The site on this probable acetyltransferase poses a mixed chemical problem: tryptophan and leucine side chains lie among small alanines, glycines that offer little but backbone, and a few charged groups. A binder, here a nanobody, has to accommodate all of these at once.

Target sequence: MSEWQDIELRPLHPLDETALSGVIRAALVEFGADRPGFAWQDPELDAMSKTYAAPGWIYYVAVEGGNVVGGAGIGPLIGVEATCELQKMYLAPSARGKGVGWRLMGSLLEQARVLGYRCVYLETLSGMAAAQRLYWAWGFLKIEQPLGQTGHGGCDCWFLKELHGPGVSG

Starting nanobody: EVQLVESGGGLVQPGGSLRLSCVGSGRSISTYVMGWYRQAPGQEPEFLARILLDGTTIYADSVKGRFTISRDLAKSTVYLQMDYLKPEDTAVYYCNAINVRRDTDAWGQGTQVTVSS

In silico complex, binder last:
Amino acid sequence: MSEWQDIELRPLHPLDETALSGVIRAALVEFGADRPGFAWQDPELDAMSKTYAAPGWIYYVAVEGGNVVGGAGIGPLIGVEATCELQKMYLAPSARGKGVGWRLMGSLLEQARVLGYRCVYLETLSGMAAAQRLYWAWGFLKIEQPLGQTGHGGCDCWFLKELHGPGVSG
Amino acid sequence: EVQLVESGGGLVQPGGSLRLSCVGSGRSISTYVMGWYRQAPGQEPEFLARILLDGTTIYADSVKGRFTISRDLAKSTVYLQMDYLKPEDTAVYYCNAINVRRDTDAWGQGTQVTVSS
Repeated sequence: MSEWQDIELRPLHPLDETALSGVIRAALVEFGADRPGFAWQDPELDAMSKTYAAPGWIYYVAVEGGNVVGGAGIGPLIGVEATCELQKMYLAPSARGKGVGWRLMGSLLEQARVLGYRCVYLETLSGMAAAQRLYWAWGFLKIEQPLGQTGHGGCDCWFLKELHGPGVSG
Repeated sequence: EVQLVESGGGLVQPGGSLRLSCVGSGRSISTYVMGWYRQAPGQEPEFLARILLDGTTIYADSVKGRFTISRDLAKSTVYLQMDYLKPEDTAVYYCNAINVRRDTDAWGQGTQVTVSS
């Protein structure tokens, strides 16, 4: 196995923005979220490196053979104390089923702890079964109503994980 | 993919205990996130308990304090100890294994638990 074929996780760089935006938009089309109320038209997709450079924010890209194949990030959840939101977790089809989502989540949960968050929140669609299995495998629990102010009203599933309560030491 | 077989179900009186076992074969369960669910007739499936790769355990509120999930990696077996059983615990109990690397899961065939006087 060549080390040049391994998928690398690293912080988002401004030069990644176009490739990453393309992966995210393609994923949104695939899952039927390429319309108002979702991130399809979100201007942040064209300036993500600025957004995730702020204190309390971080985005990791997944890179395979020099190509951005996906990523995920966190930022503060507006309106909820000490809680971050997992954001824009998407992978190109070629990167799925290889454990990349697991590695991204592990890195982001560790960074959430380093940045001082006590909880991680996310919103998703009920049709994204693989993503939901990932959240369950990391100990997220489905909740019945959204939290905070995320600006994305199209999602129908919400999850929460405590980082420092029972079941988070590990 | 791992294959799962549940056992240990049966008829028990209210207040009694049962220990369910789920044996994984074909592959070790050490790389899977293991869990238990149940489904009573005419109801939606209900999550009960999950044990993460690092051994962290998670319980649904409905069974917290009465049910305990554990595993024996050497025997490739996950357990559900059920204490203080009630008639509402009557259901078919299923073991589930999440393969985090392939983003898939596997299910056992289920074992019936009946709590009745």

Residues are numbered sequentially along each chain, not by an antibody scheme. Nothing here has been made or assayed, so all structures and binding outcomes are computed.

At the start, the binder's CDR1 touches target Ala137, and its CDR2 meets target Trp102, Trp136, Gly139 and Leu141. CDR3 reaches target Lys98, Gly99, Trp102, Arg133 and Trp136. Every substitution is made in the binder, on the best design so far.

## Trial 1: position 101

With arginine 101 changed to tyrosine, the complex is predicted to form more readily. In CDR3, Arg101 makes backbone hydrogen bonds to target Lys98 and Gly99. Tyr101 keeps the bond to Gly99 and packs against target Trp4, Gly97, Lys98 and Gly99. A flat ring plausibly suits this glycine-rich loop and its neighbouring tryptophan. The substitution is carried forward.

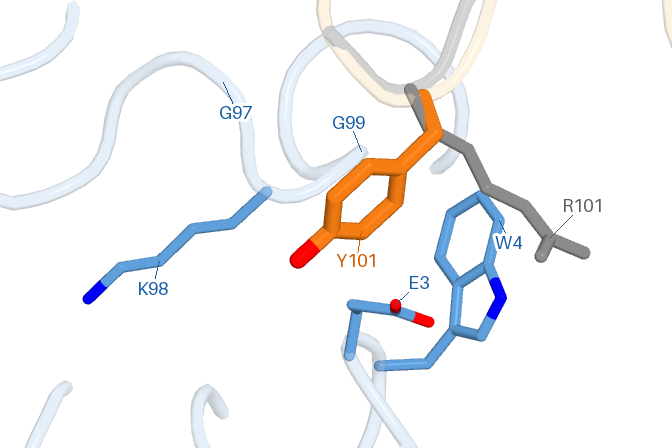
Arginine 101 (gray) to tyrosine (orange), with target Glu3, Trp4 and Gly97 to Gly99 in blue. These views use one predicted model apiece and draw its polar contacts as dashes; a bond that most other predictions lack is treated as absent in the text.

## Trial 2: position 103

The aspartate 103 to methionine variant is predicted to bind less avidly than the best design so far. The CDR3 backbone hydrogen bond to target Arg133 persists, while packing moves from target Ala130 to Arg133 and Leu134. Losing a negative charge near the arginine may outweigh the added nonpolar contact. Asp103 stays.

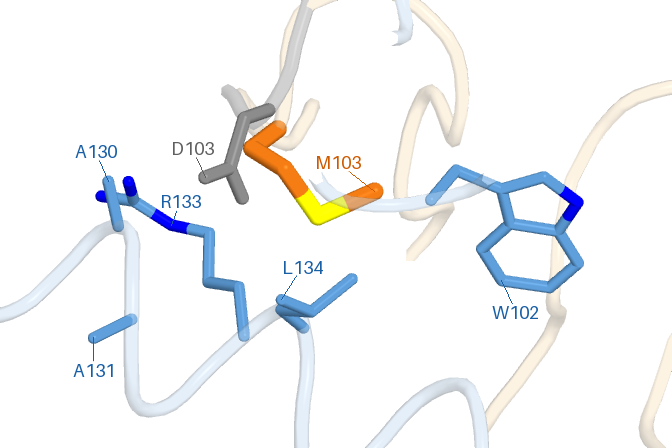
Aspartate 103 to methionine, with target Ala130, Arg133 and Leu134.

## Trial 3: positions 101, 102 and 105

Tyrosine 101 to arginine, arginine 102 to glutamate and aspartate 105 to glutamate together hurt predicted binding severely. No reliable bound arrangement emerges. The changes remove the ring from target Trp4, reverse a charge that grazes Gly97 and lengthen the acid against Arg133. Their effects cannot be separated, and none is kept.

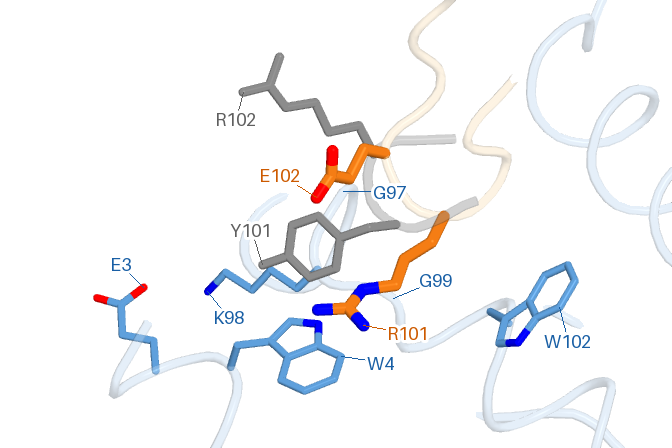
Tyrosine 101 to arginine and arginine 102 to glutamate, with target Trp4 and Gly97 to Gly99.

## Trial 4: position 103

Aspartate 103 to histidine is likely a major setback. Asp103 rests on target Ala130 and bonds through its backbone to Arg133, whereas the variant cannot be placed with confidence. A rigid ring without negative charge may fit poorly against this helix. Asp103 remains.

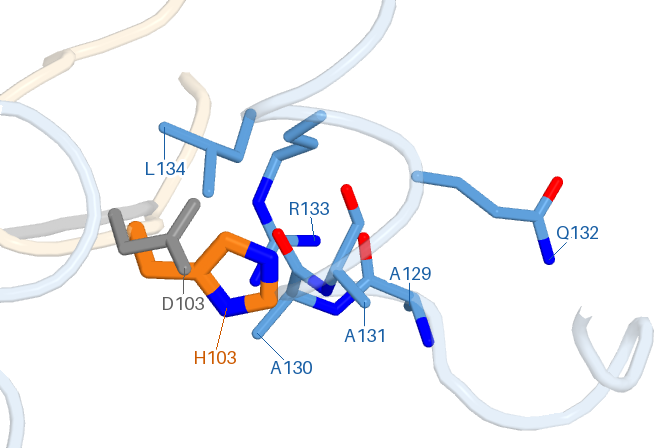
Aspartate 103 to histidine, laid onto the earlier design's pose, with target Ala130, Arg133 and Leu134.

## Trial 5: positions 56, 58 and 103

Under threonine 56 to serine, isoleucine 58 to valine and aspartate 103 to methionine, interaction with the target is predicted to be favoured. In CDR2, position 56 makes no lasting contact before or after, and Val58 covers target Gly139 and Leu141 as isoleucine does. Met103 keeps the backbone bond and packs on target Ala130, Arg133 and Leu134. Since methionine alone fares worse, the CDR2 changes appear to matter, though the contacts do not show how. All three are carried forward.

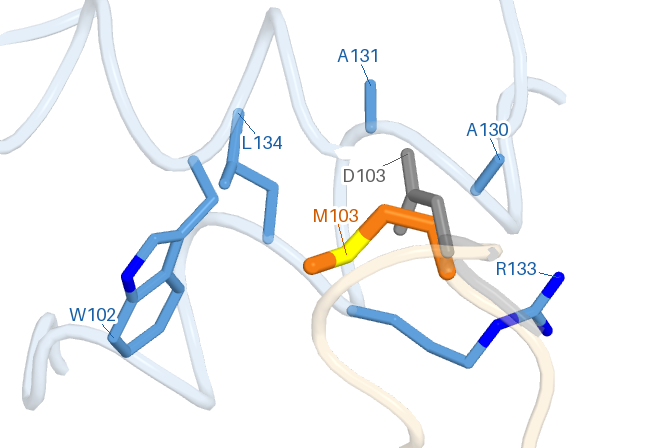
Aspartate 103 to methionine, with target Trp102, Ala130, Arg133 and Leu134.

## Trial 6: position 31

With threonine 31 to leucine, predicted affinity stays about level. Neither residue at this CDR1 position holds a contact with the target, which probably explains the indifference. Binder Ile98 gains packing on target Arg133, to no evident benefit. Thr31 stays.

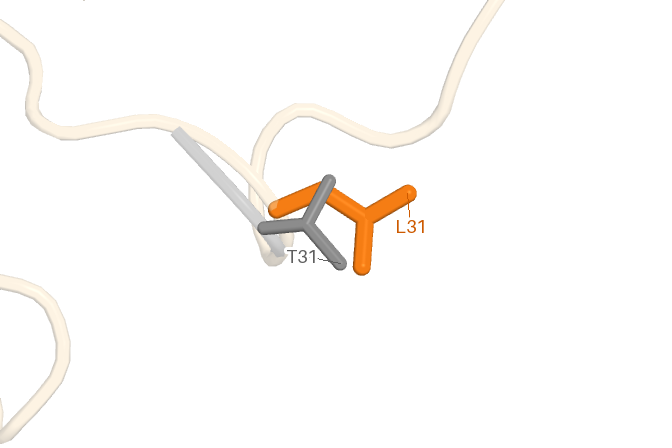
Threonine 31 to leucine, with no target residue near enough to draw.

## Trial 7: position 104

If threonine 104 becomes tyrosine, the complex is expected to form far less readily. Thr104 only brushes target Arg133, yet the variant has no dependable binding geometry. Such slight contact explains little, though threonine may help shape CDR3. It is retained.

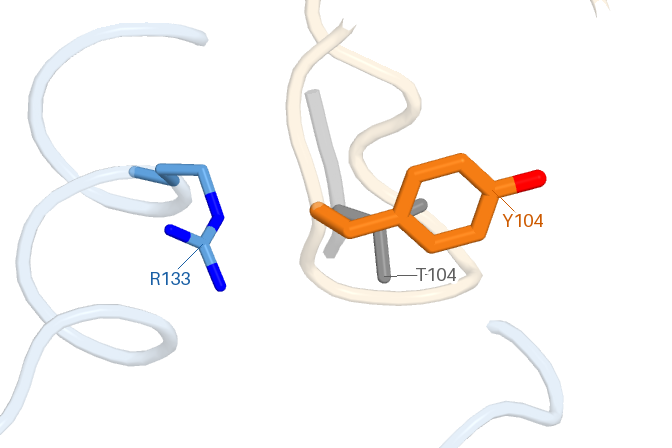
Threonine 104 to tyrosine, laid onto the earlier design's pose, with target Arg133.

## Trial 8: position 52

The leucine 52 to phenylalanine variant is predicted to bind much less avidly. Leu52 in CDR2 lies against target Gly139, and with phenylalanine the placement becomes uncertain. Packing directly on backbone may leave no room for a larger, stiffer group. Leu52 stays.

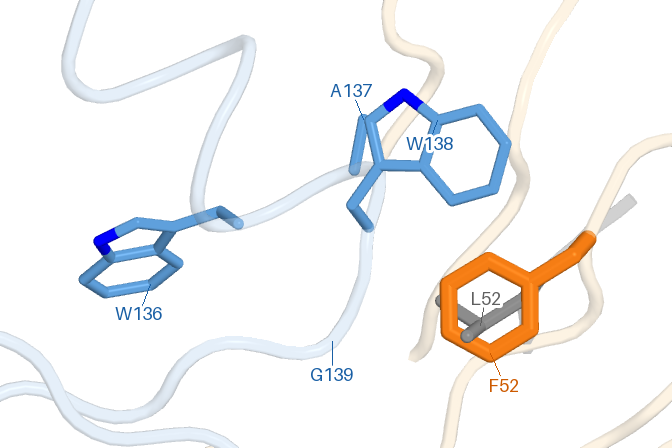
Leucine 52 to phenylalanine, with target Trp136 to Gly139.

## Trial 9: position 105

Aspartate 105 to asparagine sharply hurts modelled binding. Asp105 packs against target Arg133, and the variant yields no trustworthy complex. Because the amide is nearly the same size, the lost negative charge is the likely cause. Asp105 is kept.

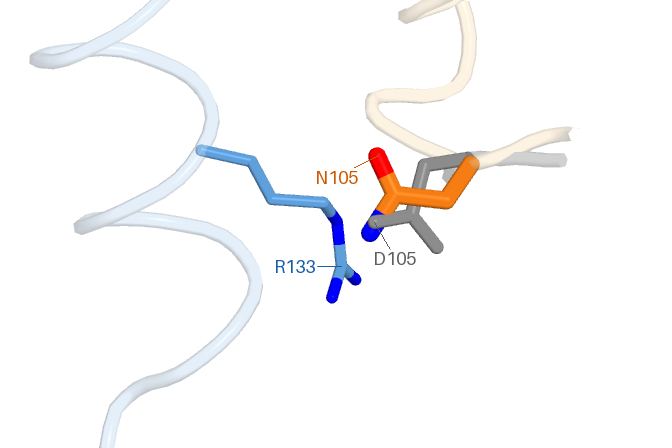
Aspartate 105 to asparagine, with target Arg133.

## Trial 10: position 58

Valine 58 to phenylalanine is likely a large step back. Valine, like isoleucine before it, sits on target Gly139 and Leu141, but phenylalanine gives no well-defined complex. The patch seems to accept a compact aliphatic group and not a ring. Val58 remains.

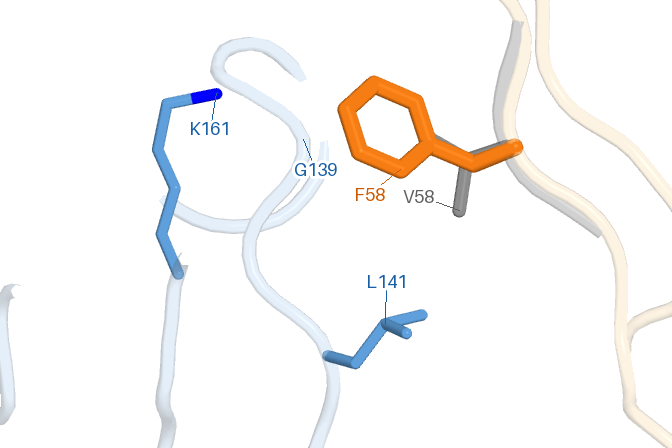
Valine 58 to phenylalanine, laid onto the earlier design's pose, with target Gly139, Leu141 and Lys161.

## Trial 11: position 105

Under aspartate 105 to serine, the interaction is predicted to be strongly disfavoured. The carboxylate beside target Arg133 gives way to a short hydroxyl, and the binder again lacks a reliable placement. With both neutral replacements faring badly, charge appears important here. Asp105 stays.

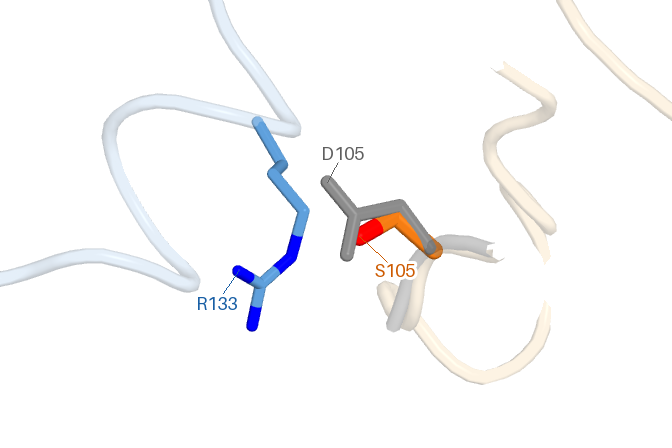
Aspartate 105 to serine, laid onto the earlier design's pose, with target Arg133.

## Trial 12: position 103

For methionine 103 to isoleucine, predicted affinity is greatly diminished. Both residues pack on target Ala130, Arg133 and Leu134 and keep the backbone bond, so the contacts do not explain the loss. Branching next to the backbone may strain the loop. Met103 is retained.

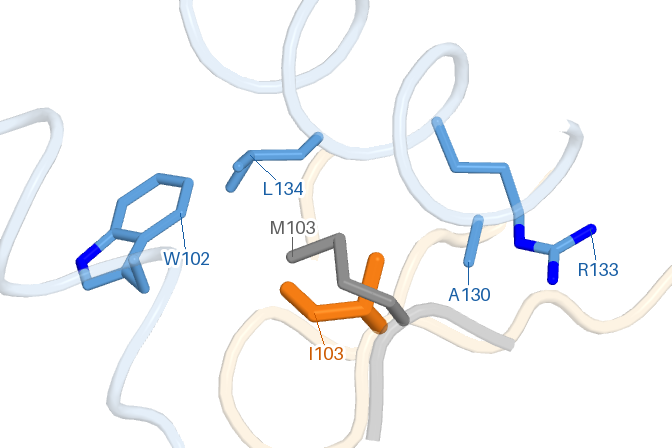
Methionine 103 to isoleucine, with target Ala130, Arg133 and Leu134.

## Trial 13: position 33

If valine 33 becomes tyrosine, the complex is predicted to form much less readily. Val33 in CDR1 meets target Ala137, while the variant has no convincing bound position. A large ring probably overfills the space against this helix. Val33 stays.

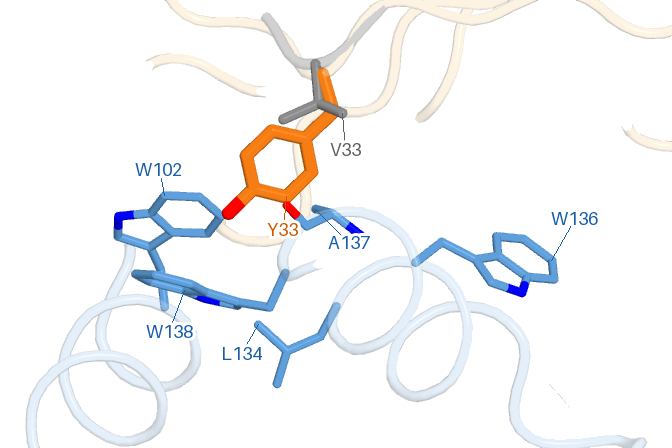
Valine 33 to tyrosine, laid onto the earlier design's pose, with target Trp102, Trp136 and Ala137.

## Trial 14: position 103

The methionine 103 to glutamate variant is expected to bind more avidly than the best design so far. Glu103 gives up packing on target Arg133 and Leu134 but keeps the Ala130 contact and the backbone bond. It may combine methionine's flexibility with a charge suited to the nearby arginine, although no salt bridge is seen. The substitution is carried forward.

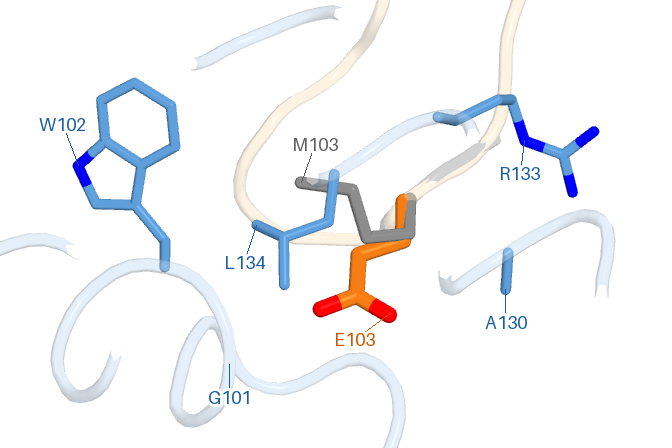
Methionine 103 to glutamate, with target Ala130, Arg133 and Leu134.

## Trial 15: position 104

Threonine 104 to aspartate badly hurts predicted binding. An acid replaces a residue at the fringe of target Arg133, and no credible complex results. Since tyrosine also fares poorly, a structural role for threonine is plausible, though the contacts cannot establish it. Thr104 remains.

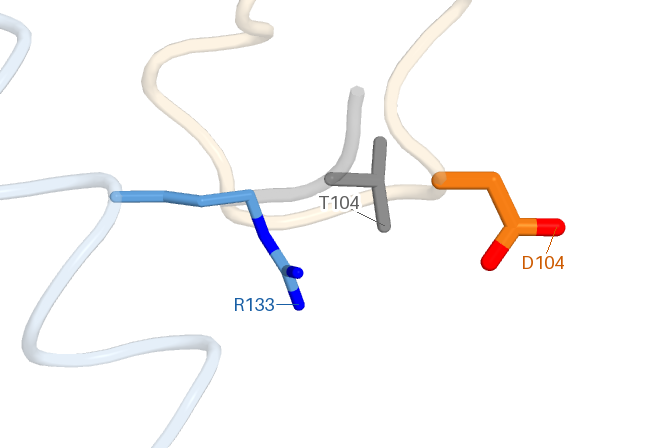
Threonine 104 to aspartate, laid onto the earlier design's pose, with target Arg133.

## Trial 16: position 103

Glutamate 103 to aspartate is likely a substantial setback. Asp103 keeps the Ala130 contact and backbone bond, and even adds a salt bridge to target Arg133. However, binder Tyr101 loses its packing on target Gly97 and a hydrogen bond it now makes to Glu3. The shorter acid may reach the arginine only by shifting the loop. Glu103 stays.

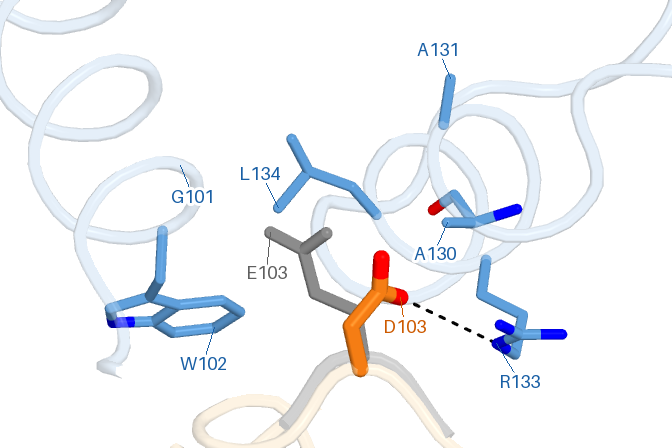
Glutamate 103 to aspartate, with target Ala130, Arg133 and Leu134.

## Trial 17: positions 98, 101 and 102

Under isoleucine 98 to proline, tyrosine 101 to tryptophan and arginine 102 to glutamate, the interaction is expected to be heavily disfavoured. The variant cannot be positioned reliably. Proline constrains the backbone where Ile98 packs on target Arg133, Trp136 and Ala137. Tryptophan lacks tyrosine's hydroxyl, a likely partner for target Glu3, and glutamate reverses the charge near Gly97. No single cause can be assigned, and none of the three is kept.

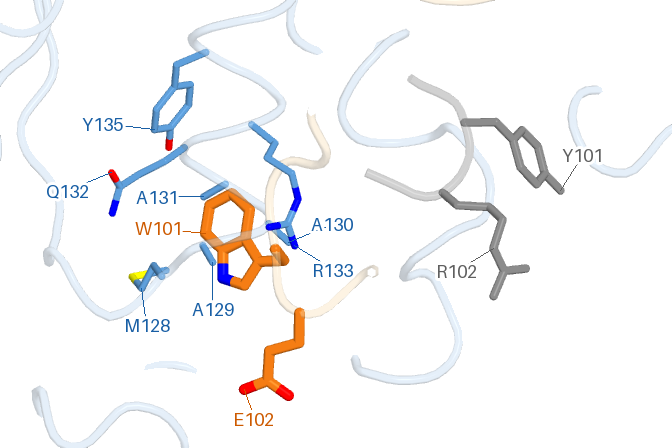
Tyrosine 101 to tryptophan and arginine 102 to glutamate, laid onto the earlier design's pose, with target Met128 to Arg133 and Tyr135.

## What the target wants

The best design overall comes from trial 14 and carries Ser56, Val58, Tyr101 and Glu103. It is predicted to bind far better than the starting nanobody, with a confidently modelled interface.

Final sequence: EVQLVESGGGLVQPGGSLRLSCVGSGRSISTYVMGWYRQAPGQEPEFLARILLDGSTVYADSVKGRFTISRDLAKSTVYLQMDYLKPEDTAVYYCNAINVYRETDAWGQGTQVTVSS

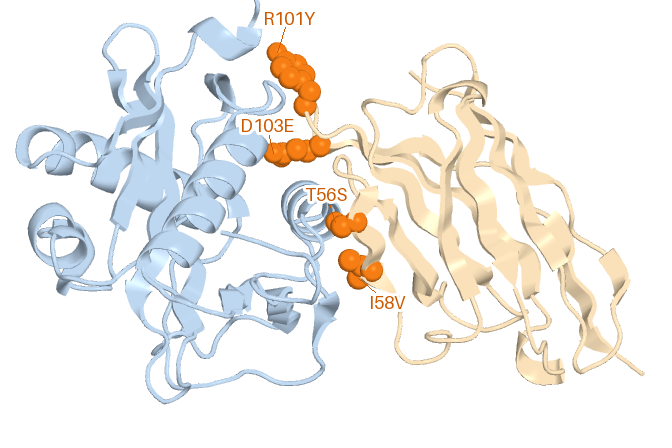
The whole final complex, with the target pale blue, the binder pale orange and side chains that differ from the start as orange spheres.

The predictions favour a CDR3 that spans two patches. Tyr101 lays a ring along target Trp4 and the Gly97 to Gly99 loop and hydrogen-bonds to Glu3. Around target Arg133, they favour a long, flexible acid at binder position 103, threonine at 104 and aspartate at 105.

Compact aliphatic side chains are preferred at binder positions 33, 52 and 58, against target Ala137, Gly139 and Leu141. Binder Phe47, Arg50, Leu53, Ile98 and Val100 complete the packing on target Leu141, Trp136 and Trp102, though none is varied alone.

The predictions argue against aromatic rings at 33, 52, 58 and 104, aspartate at 104, histidine or isoleucine at 103, and neutral residues at 105. They also caution against gaining a local salt bridge at the expense of Tyr101's contacts.